# Reading a minibinder interface, one side chain at a time

The surface covered by this 87-residue minibinder is a largely nonpolar stretch of strands, bordered by helices and loops that carry charged side chains. It belongs to a pyridoxamine 5'-phosphate oxidase N-terminal domain-containing protein from the Terrabacteria group, and the binder meets it mainly with helices 2 and 3.

Target sequence: MTLTTAEVWDAIANDGMFGVLAFVNRRGEARSVGVIYVTHDRSLLISTARDTWKVRHTAANPNVSMTITFPKRVPFLPFIRIPAATITFSGTAEILDVPDAPFEATRKLLRGLDFEGEPIDDHVIIRVTPRGDFVTYGIGMPITQMRSPEKARDRVPSGTTVNEPTTA

Starting binder sequence: MTVKEIVAINRIGARALIDYLDPNPDEDLRDQQDTLKQLARLYMVNLSEALAAGVSKKELLKIVQHYFDAFEPFLAFYGTQVAIKNQ

In silico complex, binder last:
């Protein structure tokens, strides 16, 4: 079964919550951090404190990668481990001030901020727009097929318009 | 356990996690703590809203499971970093 672009976006939007954001520091070293996201207009929005490495490095170098994970459970046998389903993609990061970000999506990310007494001005939004294809594993598959990599893996266009930079 | 009791216990756990975090994290921990605080905050809010909305026990446990799946990798990583720091 071949996934469509819309099905992959539906999984990202409705079934996922957590991902790993990968970026490059000033020394060219890969870094990664777990993030919480919501989707908006075929982009992923991440709220974060302004004074974090994910903000500093993505502001300096917008080329990122993300992996979204979807844990699976075996009914009646929860102690048996199976691979989580995943969606991986490259993307472009943009830093937005909170007032400039989509209101409803941003509100979802910032819920409960007053619980900790943190001002909104200390937070920003990272908008990640996927570039190229999603590479998926195990999305929409029964647990019994998760151990068959040739059946579990798919490559699906993200459906975003991206002008690739000219490289030497 | 009742819906109210499940919510109360899980809110206590989320609050305790926030209170446990290092008030002066180094750069290696800062980003991880930022995400953990956000996750705990969203969890407590969603639990309170679910209780107020009168959701079934079944629906509440789906919410709890969803957040626990998100928490698991962060708690494992954070626990390792704390253990390394204290060596």
């Amino acid at each position: 079964m071949t996934l469509t672009t819309a099905e992959v976006w539906d999984a990202i939007a409705n079934d996922g919550m957590f991902g790993v954001l990968a970026f490059v520091n000033r020394r060219g070293e890969a870094r990664s951090v777990g993030v919480i996201y919501v989707t908006h207009d075929r982009s992923l929005l991440i709220s974060t404190a302004r004074d974090t490495w994910k903000v500093r490095h993505t502001a300096a170098n917008p080329n990122v990668s993300m992996t979204i994970t979807f844990p699976k459970r075996v009914p009646f046998l929860p102690f048996i481990r199976i691979p989580a389903a995943t969606i991986t993609f490259s993307g472009t990061a943009e830093i937005l001030d909170v007032p400039d970000a989509p209101f409803e999506a941003t509100r979802k990310l910032l819920r409960g901020l007053d619980f900790e007494g943190e001002p909104i001005d200390d937070h920003v939004i990272i908008r990640v727009t996927p570039r190229g294809d999603f590479v998926t594993y195990g999305i929409g598959m029964p647990i019994t097929q998760m151990r068959s990599p040739e059946k579990a893996r798919d490559r699906v266009p993200s459906g975003t318009t991206v002008n690739e930079p000219t490289t030497a | 356990m009742t819906v109210k009791e499940i919510v109360a216990i899980n809110r206590i756990g989320a609050r305790a996690l926030i209170d446990y975090l290092d008030p002066n994290p180094d750069e290696d921990l800062r980003d991880q703590q930022d995400t953990l605080k956000q996750l705990a905050r969203l969890y407590m809010v969603n639990l309170s809203e679910a209780l107020a909305a009168g959701v079934s026990k079944k629906e509440l446990l789906k919410i709890v499971q969803h957040y626990f799946d998100a928490f698991e990798p962060f708690l494992a990583f954070y626990g390792t970093q704390v253990a390394i720091k204290n060596q």

Every structure and binding verdict here comes from computation, not experiment. Each trial makes one or more substitutions in the template, the best design so far, and is compared with it. Substitutions are carried forward only when the variant ranks higher.

## Along helix 2 and its preceding loop

Trial 1 combines D28A/Q38M/R41P. In the binder's loop, D28 grazes target R31. On helix 2, Q38 rests on target I36 and hydrogen bonds to S47 and the L109 backbone, while binder R41 lies against target G112 and L113. Bearing these substitutions, the binder is predicted to bind less strongly. Its placement is too uncertain to read new contacts. Proline may disrupt helix 2, and methionine cannot replace glutamine's hydrogen bonds, but neither cause is isolated.

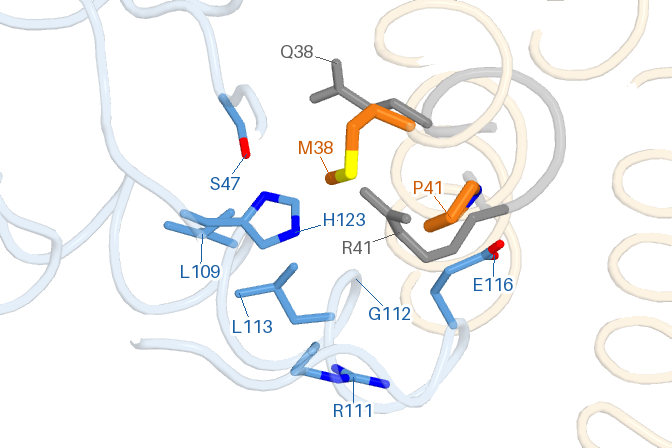
R41P and Q38M near target S47, L109, G112 and L113, with old side chains gray, new ones orange and target residues blue. Only one of the repeated predictions is pictured each time, with dashes for its possible hydrogen bonds; the text follows the consensus of the predictions, so the two can differ.

Trial 2 makes V45I on helix 2, where valine touches target R111. No effect on affinity is expected. Isoleucine also reaches target F115, but other contacts shift, and binder Q38 loses its hydrogen bond to the target L109 backbone. The gains and losses may cancel.

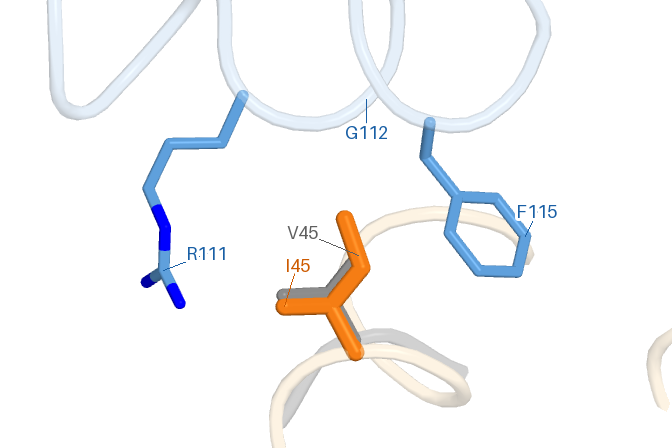
V45I beside target R111, G112 and F115.

Trial 3 reverses a charge on helix 2 with D31K. The aspartate sits against target T52 and W53, hydrogen bonds to the W53 and K54 backbone, and forms a salt bridge with K54. D31K probably makes no difference to modelled binding. Lysine gives up those polar bonds but adds packing against target F23 and V33, while binder E27 pairs with target R27, which may compensate.

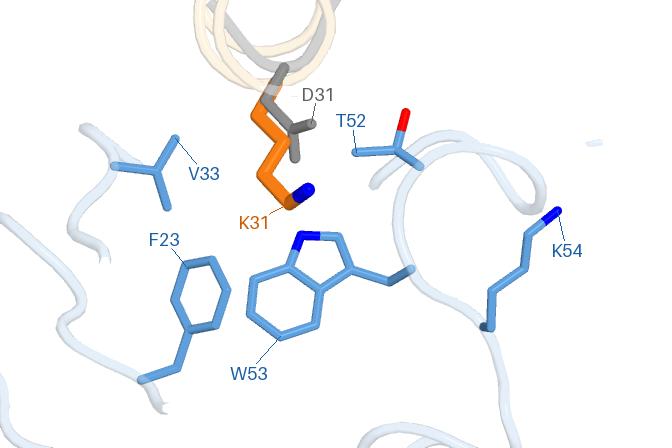
D31K among target F23, V33, T52, W53 and K54.

Trial 4 tests E27Y in the binder's loop, where glutamate both touches and hydrogen bonds to target W53. Carrying E27Y, the binder is expected to attach about as firmly. Tyrosine stays against W53 without the hydrogen bond, suggesting that this bond is dispensable or that ring packing replaces it.

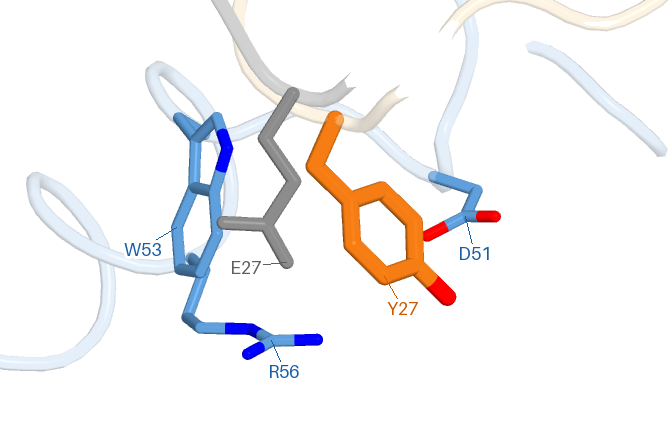
E27Y near target D51, W53 and R56.

Trial 5 places Q32F/L39Y/R41E on helix 2. Binder Q32 skims target S32, V33 and G34, binder L39 rests on target M17 and I36, and binder R41 meets target G112 and L113. With these substitutions, the binder binds with essentially unchanged predicted strength. Both new rings make only glancing contact, and the glutamate touches target G112 and E116, close to the like charge of E118. The contacts do not explain why this is tolerated.

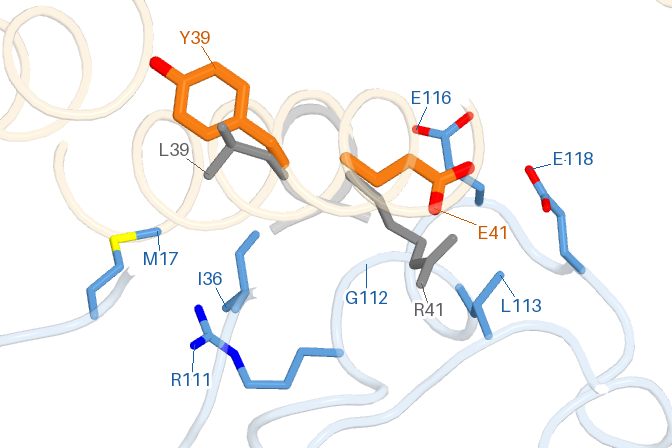
R41E and L39Y with target M17, I36, G112, E116 and E118.

Trial 6 makes R30K on helix 2, where arginine forms a salt bridge with target D51 and leans on T52. The expected effect on affinity is negligible. Lysine loses the T52 contact but keeps the bridge, so either positive side chain appears to serve. The starting design is still the template.

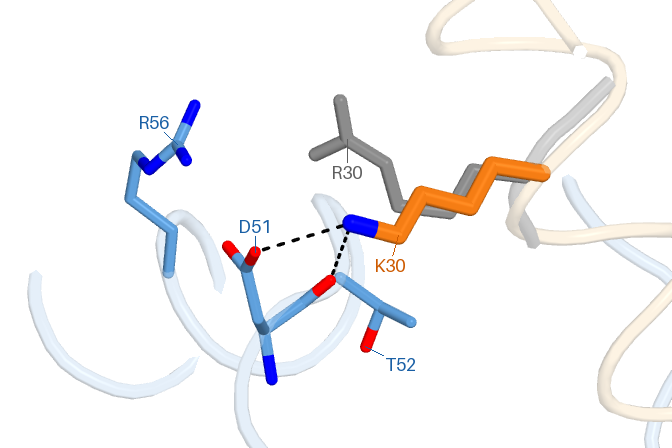
R30K beside target D51, T52 and R56.

## Helix 3 and the patch around target K54

Trial 7 makes F74A on helix 3, where the phenyl ring lies against target F18 and G34. F74A is predicted to improve binding, and it enters the template. Alanine still touches F18. Elsewhere, binder E27 and R41 gain salt bridges to target R56 and E118, respectively, and the backbone of binder D31 bonds to target K54. A smaller side chain plausibly lets the whole binder settle more comfortably against the strands.

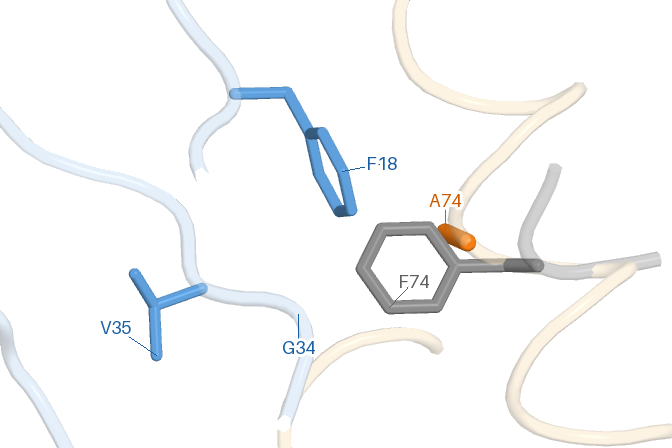
F74A against target F18, G34 and V35.

Trial 8 tests D69M on helix 3, where aspartate touches target P71 and pairs with R73. Carrying D69M, the binder is predicted to hold on with similar firmness. Methionine retains the P71 contact and drops the salt bridge. That bridge may be worth little, as is common where water competes for charged groups.

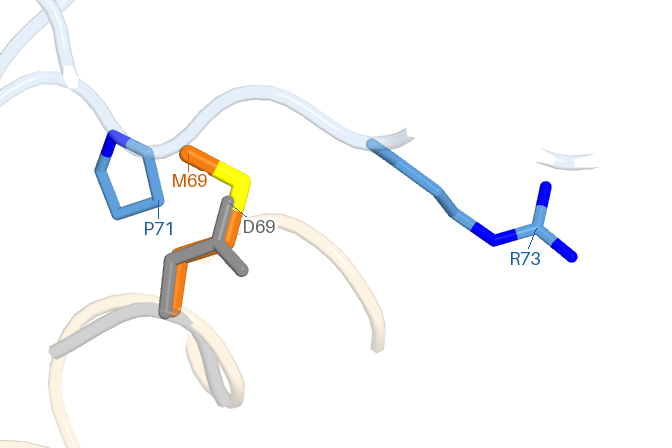
D69M beside target P71 and R73.

Trial 9 lengthens an acidic side chain with D31E. In this template, the aspartate touches target V33, T52 and W53, bonds to the W53 and K54 backbone, and pairs with the charge of K54. Bearing D31E, the binder is computed to bind more strongly, so the substitution joins F74A in the template. Glutamate keeps the salt bridge and the bonds to the target backbone, while binder T35, H66 and E72 gain contacts with target F18, D15 and P71, respectively. The extra methylene may preserve the anchor while allowing a better fit elsewhere, although links to target D51 and T48 are lost.

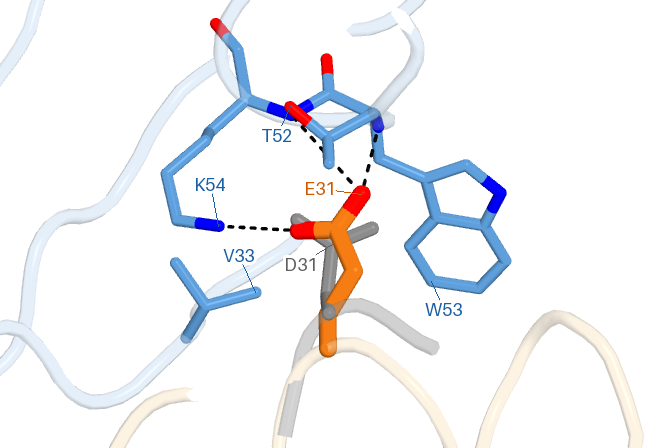
D31E among target V33, T52, W53 and K54.

Trial 10, E31Q, puts a neutral amide in place of the carboxylate that engages target K54 and the adjacent backbone. The predicted effect on affinity is detrimental. Glutamine still lies against target T52 and W53 and hydrogen bonds to K54, but the salt bridge and backbone bonds disappear. Since the two side chains are nearly the same size, charge and hydrogen bonding likely account for the difference.

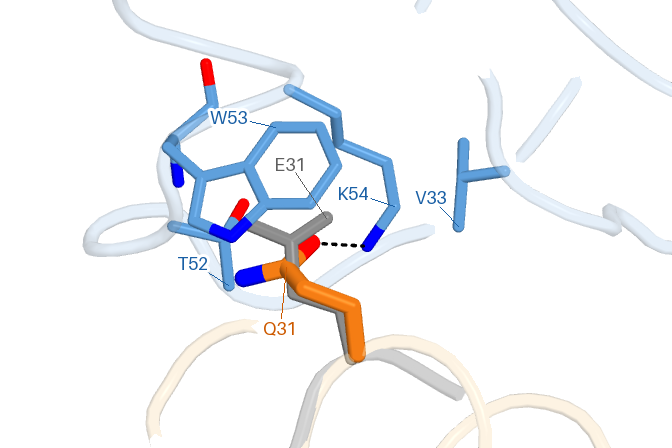
E31Q with target V33, T52, W53 and K54.

Trial 11 combines E31H/T35Q/A70Y. Binder E31 holds the target's W53 and K54 patch. Binder T35 nestles against target F18, G34, V35 and I36 and bonds to the G34 backbone, while A70 on helix 3 touches target M17. Together, the substitutions are predicted to impair binding severely. Histidine hydrogen bonds to target K54 and G34 without a salt bridge, glutamine bonds to the target backbone at I36 and S47, and tyrosine spreads over target G16, M17, F18 and P71. The lost charge pair or the added bulk could be responsible, and the trial cannot separate them.

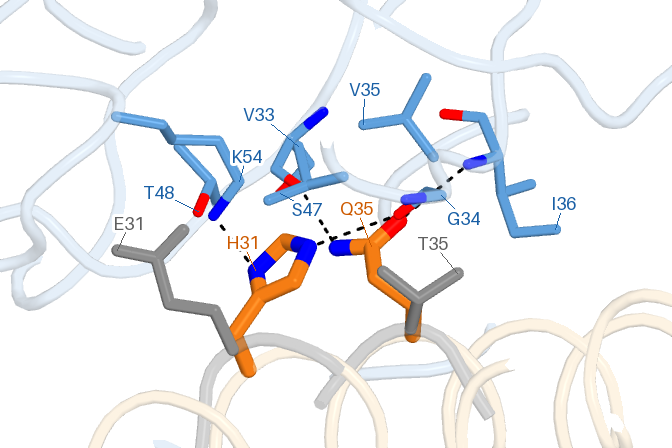
T35Q and E31H near target V33, G34, V35, I36, S47 and K54.

Trial 12 makes A74W, replacing the methyl group that touches target F18. Carrying A74W, the binder is expected to attach far less firmly. Tryptophan also touches F18, but binder T35 loses that contact and binder E72 leaves target P71. The large ring probably props the surfaces apart, consistent with alanine outranking phenylalanine here.

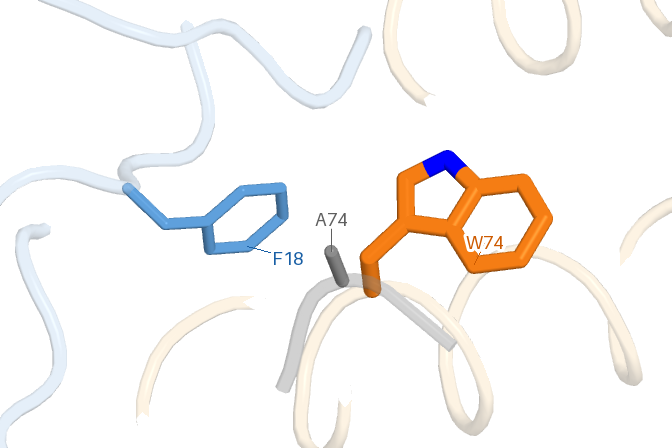
A74W against target F18.

Trial 13 tests P73A at the neighbouring position on helix 3, where proline also meets target F18. Bearing P73A, the binder has about the same predicted binding strength. Alanine preserves the contact, which apparently does not require the proline ring.

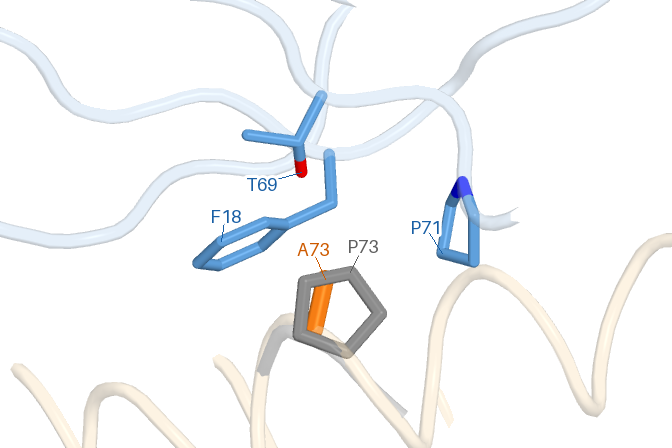
P73A near target F18, T69 and P71.

## The target's central strand and its flanks

Trial 14 combines Q32D/N46D/F68S. All three original residues make only faint contact: binder Q32 with target S32, V33 and G34, binder N46 with target R111, and binder F68 with target R73. The computed effect on affinity is beneficial, and all three enter the template. On helix 2, D32 now sits against target V33 and bonds to the G34 backbone, while binder D46 forms a salt bridge with target R111. On helix 3, S68 remains peripheral and P73 gains contact with target T69 and P71. The new polar bonds offer a plausible explanation, though no single substitution can be credited.

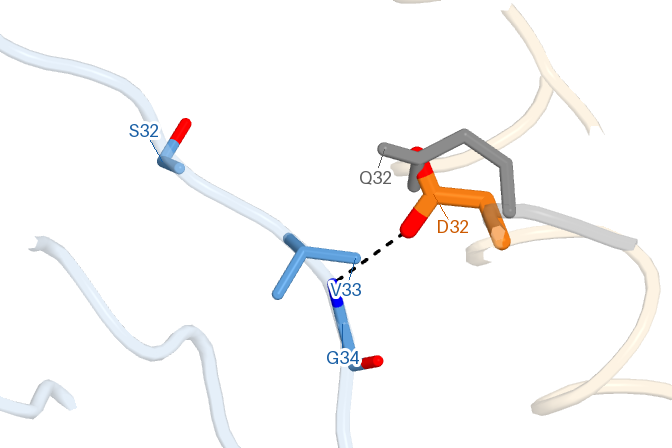
Q32D beside target S32, V33 and G34.

Trial 15 makes A74I, again replacing the alanine that faces target F18. A74I probably impairs binding, and the predicted loss is large. Isoleucine keeps the F18 contact, but binder T35 loses it, and binder D32 lets go of target V33 and G34. Branched aliphatic bulk seems to disturb the fit much as aromatic bulk does.

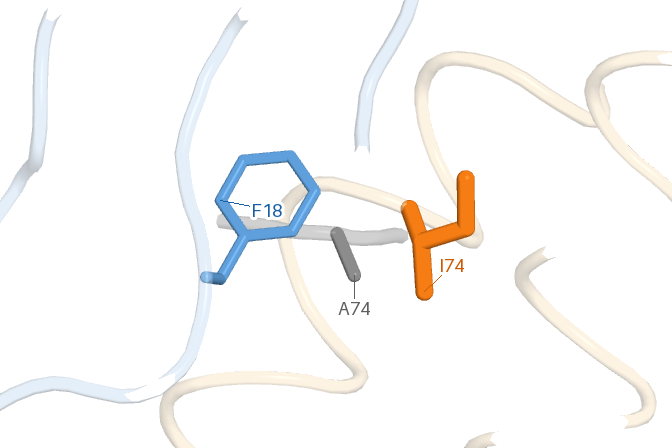
A74I against target F18.

Trial 16 tests L42H on helix 2, where leucine now only brushes target M17, I36, K108, L109, R111 and G112. Carrying L42H, the binder is modelled to attach with roughly equal firmness. Histidine touches target L109 and R111 and hydrogen bonds to both, through the backbone in the case of L109. The cost of stripping water from a polar ring may offset those bonds.

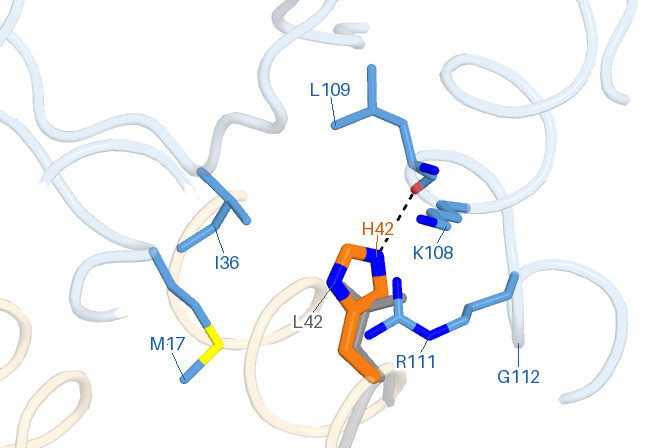
L42H among target M17, I36, L109 and R111.

Trial 17 combines E31S/R41Q/E72D. Binder E31 grips the target's W53 and K54 patch, binder R41 lies on target G112 and E116, and binder E72 touches target P71 and pairs with R73. Bearing these substitutions, the binder is predicted to bind less strongly. Serine hydrogen bonds to target K54 but lacks the salt bridge and backbone bonds. Glutamine adds a hydrogen bond to target E118, and aspartate keeps target R73 while losing P71. A weakened anchor at binder position 31 would agree with E31Q, although the other substitutions may contribute.

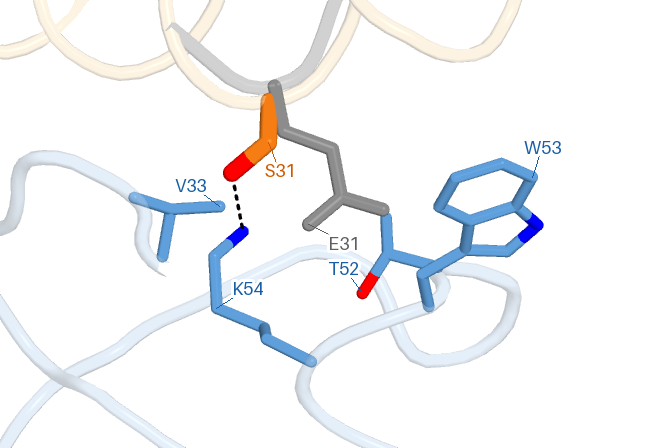
E31S near target V33, T52, W53 and K54.

Trial 18 makes P73V, where proline now rests against target F18, T69 and P71. No appreciable effect on affinity is expected. Valine keeps those contacts, and binder D69 regains target P71. As with alanine, a compact nonpolar replacement appears sufficient.

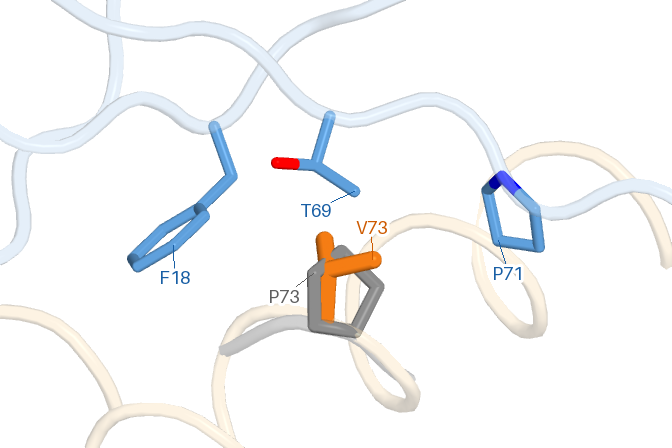
P73V beside target F18, T69 and P71.

## The interface as a whole

The best design overall is the variant from trial 14, which carries D31E/Q32D/N46D/F68S/F74A. Its predicted binding is far better than that of the start, and its interface is modelled with confidence.

Final binder sequence: MTVKEIVAINRIGARALIDYLDPNPDEDLREDQDTLKQLARLYMVDLSEALAAGVSKKELLKIVQHYSDAFEPALAFYGTQVAIKNQ

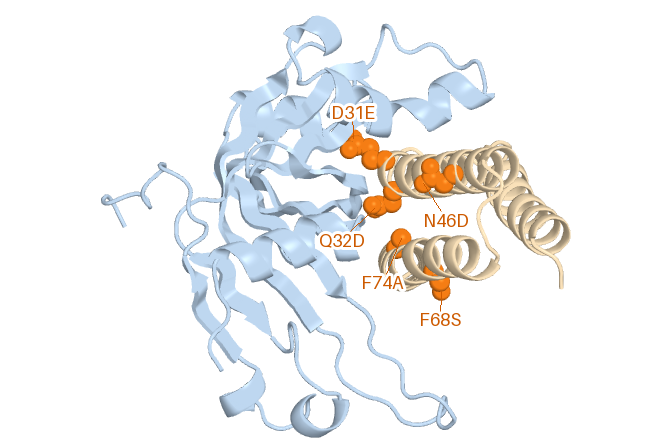
The whole final complex, with the target pale blue, the binder pale orange and side chains that differ from the start as orange spheres.

The predictions most clearly favor glutamate at binder position 31 and alanine at 74. Glutamate engages the charge of target K54 and the backbone of W53 and K54, outranking both the shorter aspartate and the neutral glutamine. Alanine meets target F18 and appears to leave room for the surrounding contacts to form.

In the favored design, binder T35, L39, Y67, A70 and F77 cover the nonpolar centre around target M17, F18 and V33 to I36, and binder Q38 bonds to target S47, though none of these is tested alone. Binder M44 and V45 add nonpolar contact with target F115. Aspartates at binder positions 32 and 46, facing the target's G34 backbone and R111, are favored as a set with serine at 68. Binder positions 27, 30, 42, 45 and 69 tolerate the replacements tried, and 73 accepts proline, alanine or valine.

The predictions argue against bulky side chains at binder position 74 and against giving up glutamate at 31. Less certainly, because they appear only in combinations, they also disfavor proline within helix 2 and enlarging positions 35 and 70 together.